# Substitutions in a minibinder against bacterial DinB

The target was the bacterial damage-inducible protein DinB.

Target sequence: MDGSMFLPEFDHEFAETRRALERVPEDKFDWKPHEKSFSLHDLAAHLAEVPNWTGVTINMDVFDLDEPYERVVPETKDEILAHFDKGVAEARTILEGTSGDTLMQTWTMKQNGEVALSMPKAAVLRSFILNHNVHHRAQLGLYLRMLDVPVPGHYGPSADETM

Starting binder: HSAAEELLMRKPEIEQYTMELYFELAELKQSPNQNESIEEMIADVEESLAMLKRVRESDDPEEALRIWEEVKNR

Computed backbone of the complex, before any changes:
Amino acid sequence: MDGSMFLPEFDHEFAETRRALERVPEDKFDWKPHEKSFSLHDLAAHLAEVPNWTGVTINMDVFDLDEPYERVVPETKDEILAHFDKGVAEARTILEGTSGDTLMQTWTMKQNGEVALSMPKAAVLRSFILNHNVHHRAQLGLYLRMLDVPVPGHYGPSADETM
Amino acid sequence: HSAAEELLMRKPEIEQYTMELYFELAELKQSPNQNESIEEMIADVEESLAMLKRVRESDDPEEALRIWEEVKNR
């Protein structure tokens, strides 16, 4: 099993995420369902960043939580979509070029000079990229529903669709 | 069923939850906006991870199970 085995799922799931991001109402960016929740802007920007974790997983063996990261803050809906598209294209290229041997290599997350968790890169791709995308996309769907924006049917038609 | 046996049965669930919290921490630390709300979420996750460290390091299975139940309900 090499990285290309992920591509059918990757392509489908991130295309579905793009459809949800396209529905984000920019005039509601500051809205949040609760003071301890992501704002709509924070959630959408977060979703747009998920594909970039592919490179963090595949091209790095050690990820240190205490190291500073350079952040891109997309300020508009168009910037969020552009950031997402760039990240998806880059992640797709990385997956296409990734061997099965690389996927079985250990990825290590460190915090405070200590190992926080360690697992095969394939497991990180599954948990941190693919499953996280679906999780946050579901959160976005709930946000869109609460804002009275039509929610895409990701796994089937809407409940009010006529037979 | 003893506390030690119960803790052993819970171990995969505890490890999975710990992994999920570390991934959440990484995502929060990489959030484009590092506002006060995100900082509060980070602190909350770090507190839960500290509790899970106590679960992992405890020599007392009854204490470990009590802490596990507390962190699950946060």

All structures and binding effects described here were computed, not measured.

## Helix 1 and the adjoining loop

Y22M was called worse than the starting design, the initial reference, for predicted binding. In the binder's first helix, Y22 had rested on target M109, A116 and L117. Methionine lost L117, suggesting that a slim chain covered this hydrophobic patch less well than a ring.

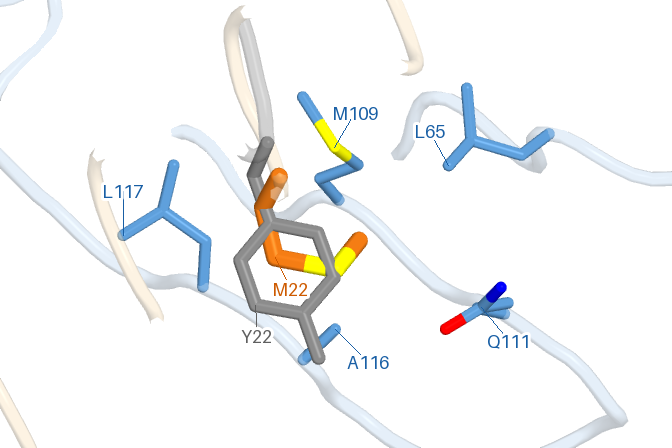
Y22M beside target L65, M109, Q111, A116 and L117, with the old side chain gray, the new one orange and target residues blue. Each close-up shows one of several predicted models, with close polar atoms joined by dashes; a bond that most other predictions lack is treated as absent in the text.

The Q34W variant was predicted to bind about as strongly as the reference. The loop glutamine had only grazed target R71, and tryptophan found no lasting partner, so the extra bulk apparently went unused.

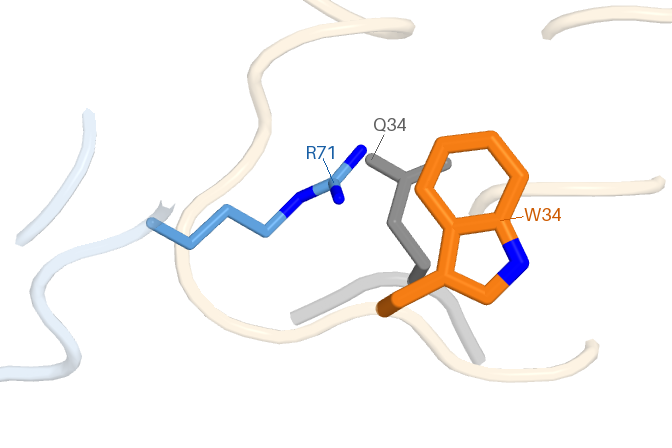
Q34W near target R71.

Y22W+Q30R stabilized the modelled complex and became the reference. W22 kept the tyrosine's partners and also reached target L65 and Q111. Further along helix 1, R30 added target F63 to the W53 and Y69 that glutamine had touched. A broader ring suits a hydrophobic patch, and arginine can lie along aromatic faces, but the credit could not be divided between them.

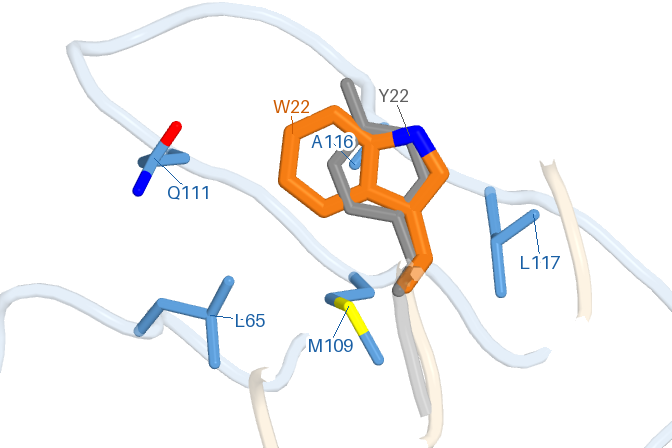
Y22W with target L65, M109, Q111, A116 and L117.

Taken together, M19L+S31T appeared to disfavor predicted binding. In helix 1, M19 had touched target L117 and M119, whereas leucine reached only M119. In the loop, T31 retained serine's backbone hydrogen bond to target R71. Shorter reach at 19 or branching at 31 could have been responsible.

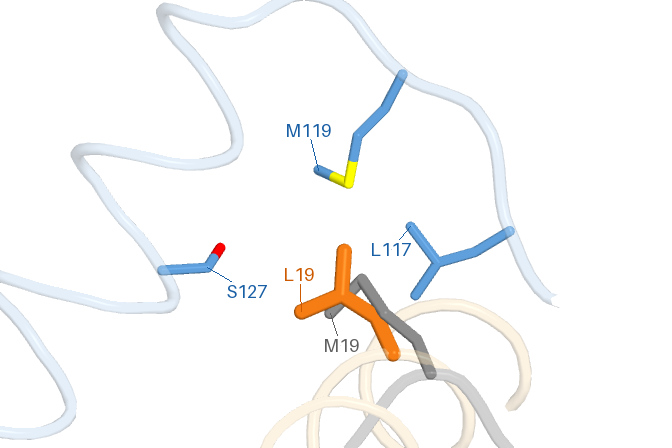
M19L with target L117, M119 and S127.

Against the target, the L28M+Q34D form was predicted to perform on a par with the reference. Methionine only brushed target F38, where leucine had packed, while D34 added a salt bridge to target R71. The changes may have cancelled, or neither mattered much.

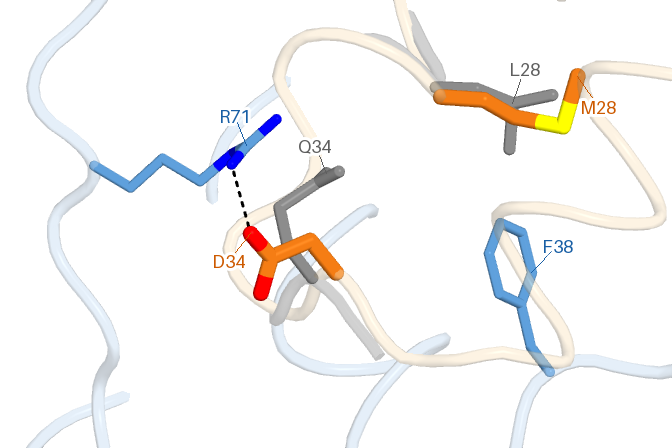
L28M+Q34D with target F38 and R71.

With W22L, predicted binding was essentially untouched. Leucine kept only target M109 and A116, but binder A26 picked up target F128 and binder K29 engaged target L65. These shifts may have compensated, since the contacts at 22 alone did not explain why leucine was tolerated when methionine earlier was not. The reference kept W22.

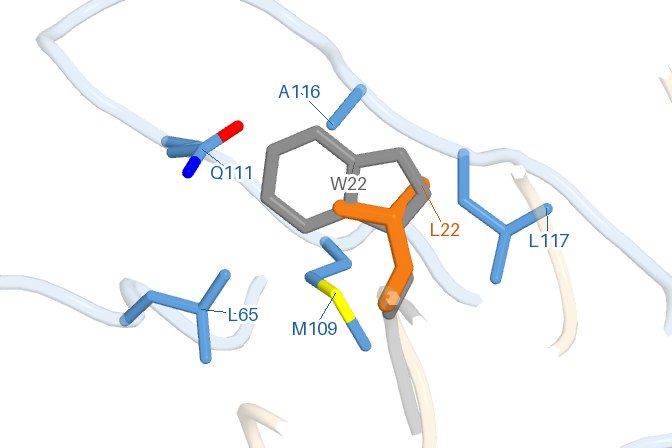
W22L with target L65, M109, Q111, A116 and L117.

## The loop and its flanking helices

For S31E, the computed call was worse. Glutamate packed against target F38 and H46 and hydrogen-bonded to H46, but serine's backbone bond to target R71 disappeared. The longer, charged side chain may have pulled the loop out of a better position.

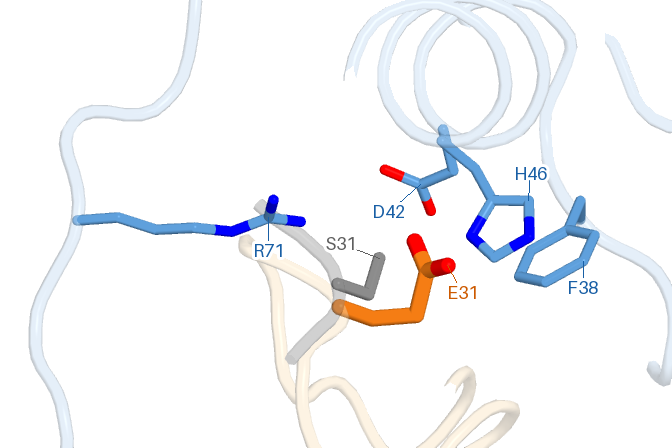
S31E with target F38, D42, H46 and R71.

The L28F+I38V variant was expected to bind about as well as the reference. Phenylalanine took over leucine's packing on target F38, while the shorter valine in helix 2 lost isoleucine's contact with the same ring. This edge of the interface seemed to tolerate some exchange of hydrophobic bulk.

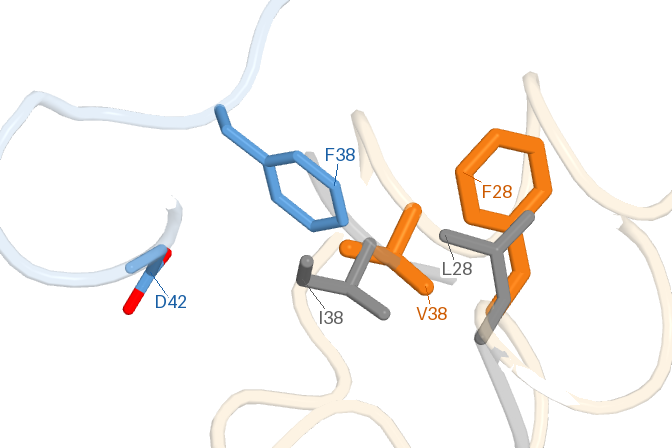
L28F+I38V with target F38 and D42.

E27D+R30M left the stability of the modelled complex about unchanged. In helix 1, E27 had hydrogen-bonded to target H46, H132 and H136. The shorter aspartate kept the bonds to H46 and H136 but no longer packed on target F128, while M30 retained arginine's aromatic partners. The full set of histidine bonds therefore seemed dispensable in this combination.

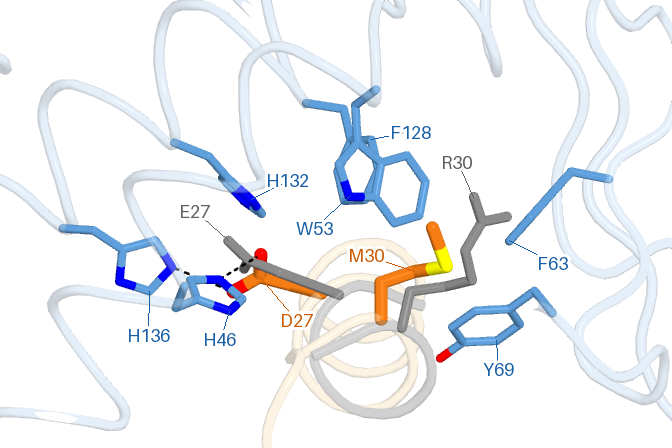
E27D+R30M with target H46, W53, F63, Y69, F128, H132 and H136.

As a pair, K29L+P32W appeared to disfavor predicted binding severely. K29, near the end of helix 1, had made a backbone hydrogen bond to target R71, and P32 in the loop had sat against target A45 and E49. The variant could not be placed reliably, so its contacts were unknown. Replacing a compact, rigid proline with tryptophan could have disturbed the loop, but the lysine change was equally suspect.

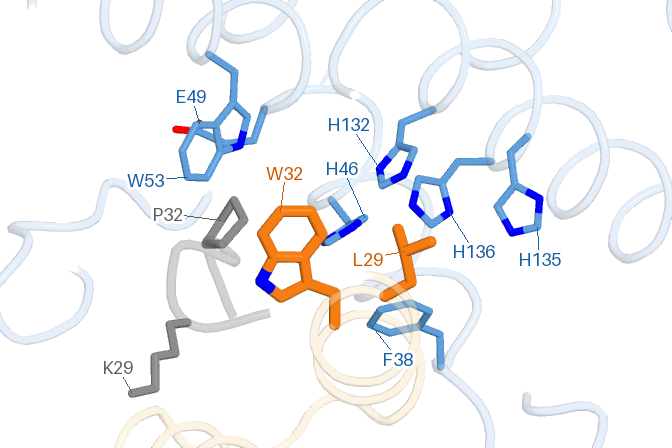
K29L+P32W laid onto the earlier design's pose, with target F38, H46, E49, W53, H132, H135 and H136.

The K29T form performed far worse than the reference in the predictions. It too lacked a trustworthy binding position, so changing this lysine was enough to upset the model. The bond to target R71 used the backbone, which threonine also has, leaving the size of the effect unexplained. Threonine's poorer fit in helices or the lost charge may have contributed.

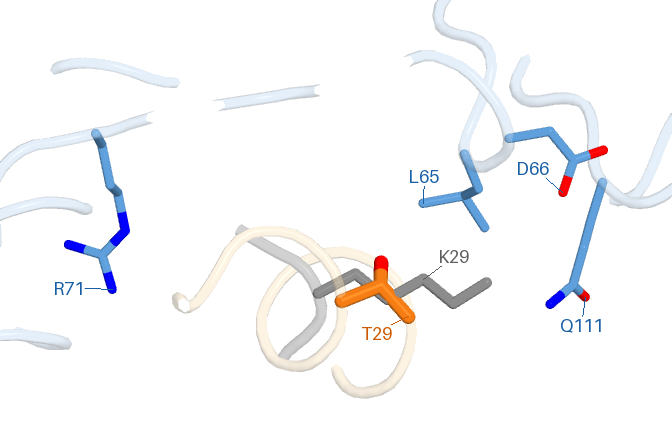
K29T with target L65, D66, R71 and Q111.

## The histidines and the aromatic patch

With E27M, binding was predicted to improve, and this variant became the reference. Methionine gave up glutamate's hydrogen bonds to the target histidines and packed on target V50, W53, F128 and H132. Binder S31 also settled against target H46. A flexible nonpolar chain probably suited this partly hydrophobic site better than a carboxylate, which is costly to strip of water.

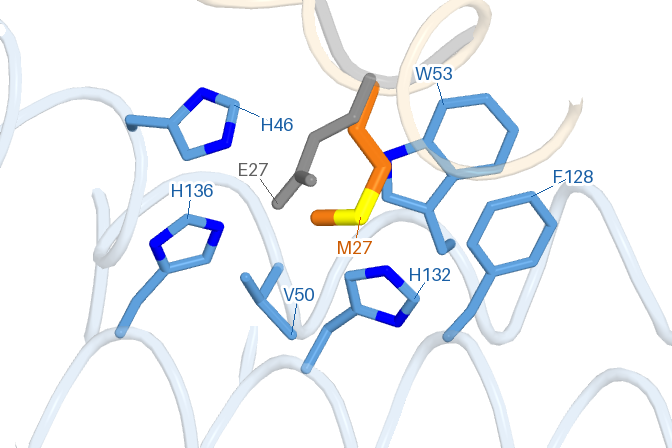
E27M with target H46, V50, W53, F128, H132 and H136.

Q34E drew a computed call of worse. Glutamate kept glutamine's packing on target R71 and added a salt bridge, but binder S31 lost its packing and hydrogen bond with target H46. As with aspartate earlier, pairing with R71 brought no evident benefit, and here it may have shifted the loop.

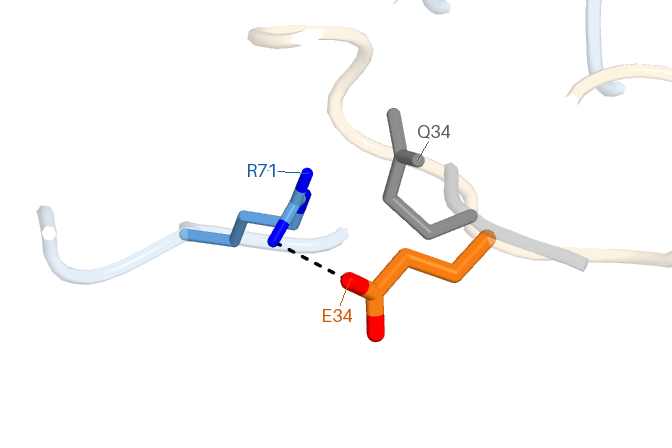
Q34E beside target R71.

The A26L variant was predicted to bind less strongly than the reference. In helix 1, alanine had fitted against target W53, M109 and F128. Leucine exchanged W53 for F63, while binder W22 lost target L65, M27 lost target V50, and S31 lost its bond to target H46. The larger side chain probably crowded a snug spot and displaced its neighbors.

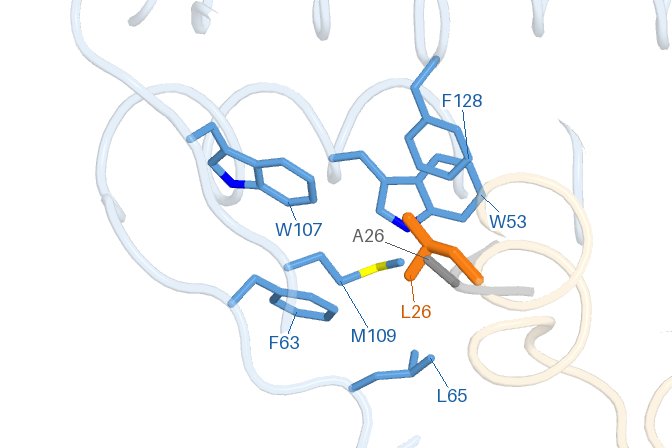
A26L with target W53, F63, L65, W107, M109 and F128.

L28F+R30N destabilized the modelled complex. Phenylalanine still packed on target F38, but asparagine fell short of target F63, and binder S31 left target H46. L28F had been tolerated in an earlier pair, making the shortened residue 30 the likelier cause, though it was not isolated.

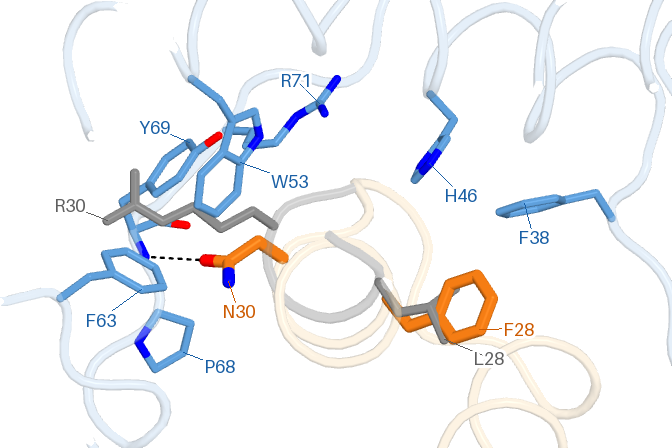
L28F+R30N with target F38, H46, W53, F63, P68, Y69 and R71.

Taken on its own, R30M appeared to disfavor predicted binding. Methionine kept arginine's partners and added target V56 and F128, yet binder M27 lost target V50 and F128, and A26 lost target W53. R30M had been tolerated alongside D27, so the two methionines may have competed for one hydrophobic surface.

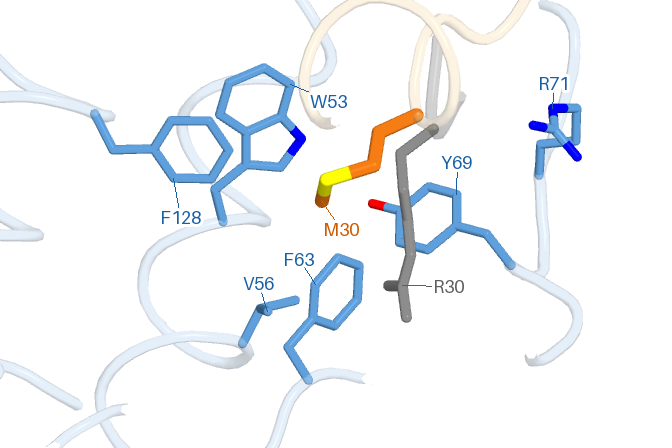
R30M with target W53, V56, F63, Y69, R71 and F128.

## Helix 2 and the interface rim

The R30F+I38E form was predicted to perform worse than the reference. F30 kept the aromatic contacts and added target L65 and a backbone bond to target R71, but binder A26 lost target W53 and M109. E38 abandoned isoleucine's packing on target F38 and D42. Crowding by the ring or an acid placed near D42 could each have accounted for the decline.

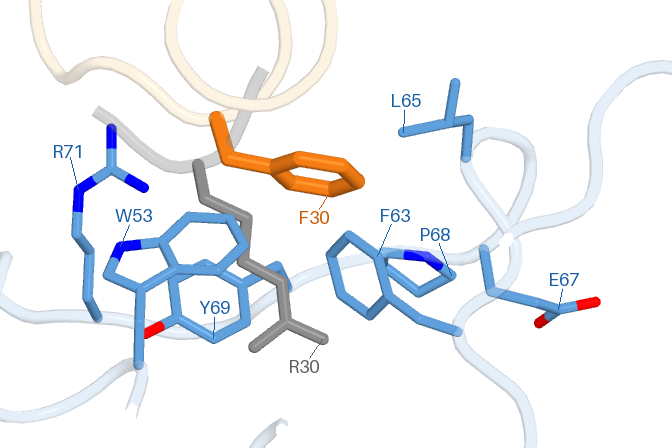
R30F with target W53, F63, L65, E67, P68, Y69 and R71.

If N33Y+S37D were made, binding would be expected to suffer. In the loop, tyrosine traded asparagine's hydrogen bond to target D42 for one to target H41. In helix 2, aspartate formed a salt bridge with target K32, which serine had only skimmed. Binder S31 meanwhile lost target H46 and P32 lost target E49, suggesting that the new contacts came at the expense of the loop's fit.

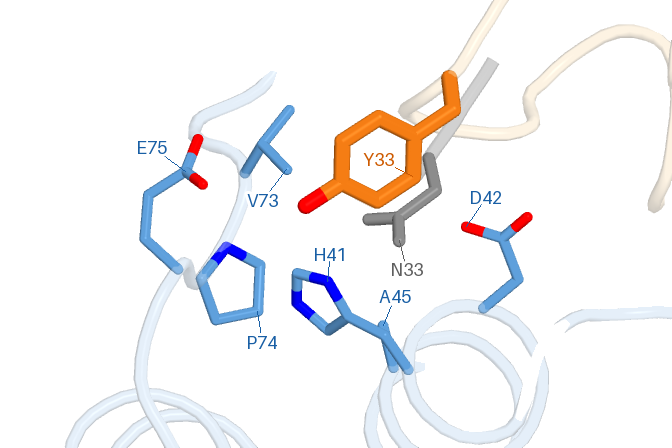
N33Y with target H41, D42, A45, V73, P74 and E75.

## What the target favored

The best design carried Y22W+E27M+Q30R. It had a confidently modelled interface and was predicted to bind far better than the start.

Final binder: HSAAEELLMRKPEIEQYTMELWFELAMLKRSPNQNESIEEMIADVEESLAMLKRVRESDDPEEALRIWEEVKNR

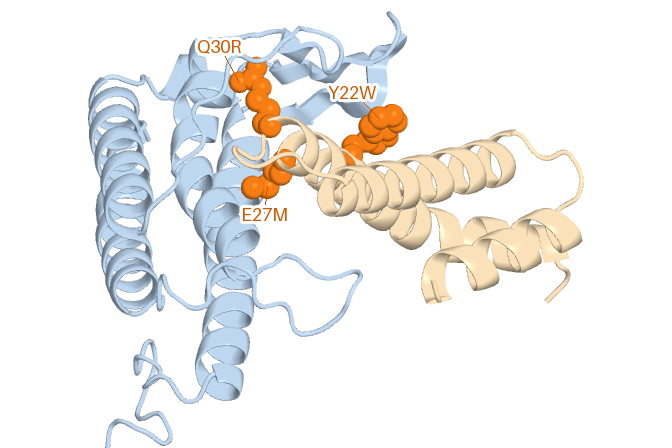
The whole final complex, with the target pale blue, the binder pale orange and side chains that differ from the start as orange spheres.

The predictions favored a largely hydrophobic face on binder helix 1. M19 and F23 lay by target M119, and W22 spread over target L65, M109, A116 and L117, although leucine also served there. Position 26 did better small, and position 27 preferred methionine to glutamate against target V50, W53 and F128. With M27 present, arginine was the best residue tried at 30, lying along target W53, F63 and Y69.

Around the loop, the predictions favored keeping binder K29 and S31, whose backbones bonded to target R71, with S31 also engaging target H46. P32 and N33 were worth retaining too, though each was changed only as part of a pair. Binder positions 28 and 38 accepted some hydrophobic variation beside target F38.

The changes to avoid were replacing K29, enlarging A26, putting glutamate at 31 and adding a second methionine at 30. New salt bridges at the rim never came with a predicted gain, and extra contacts often failed to help when neighboring residues lost theirs.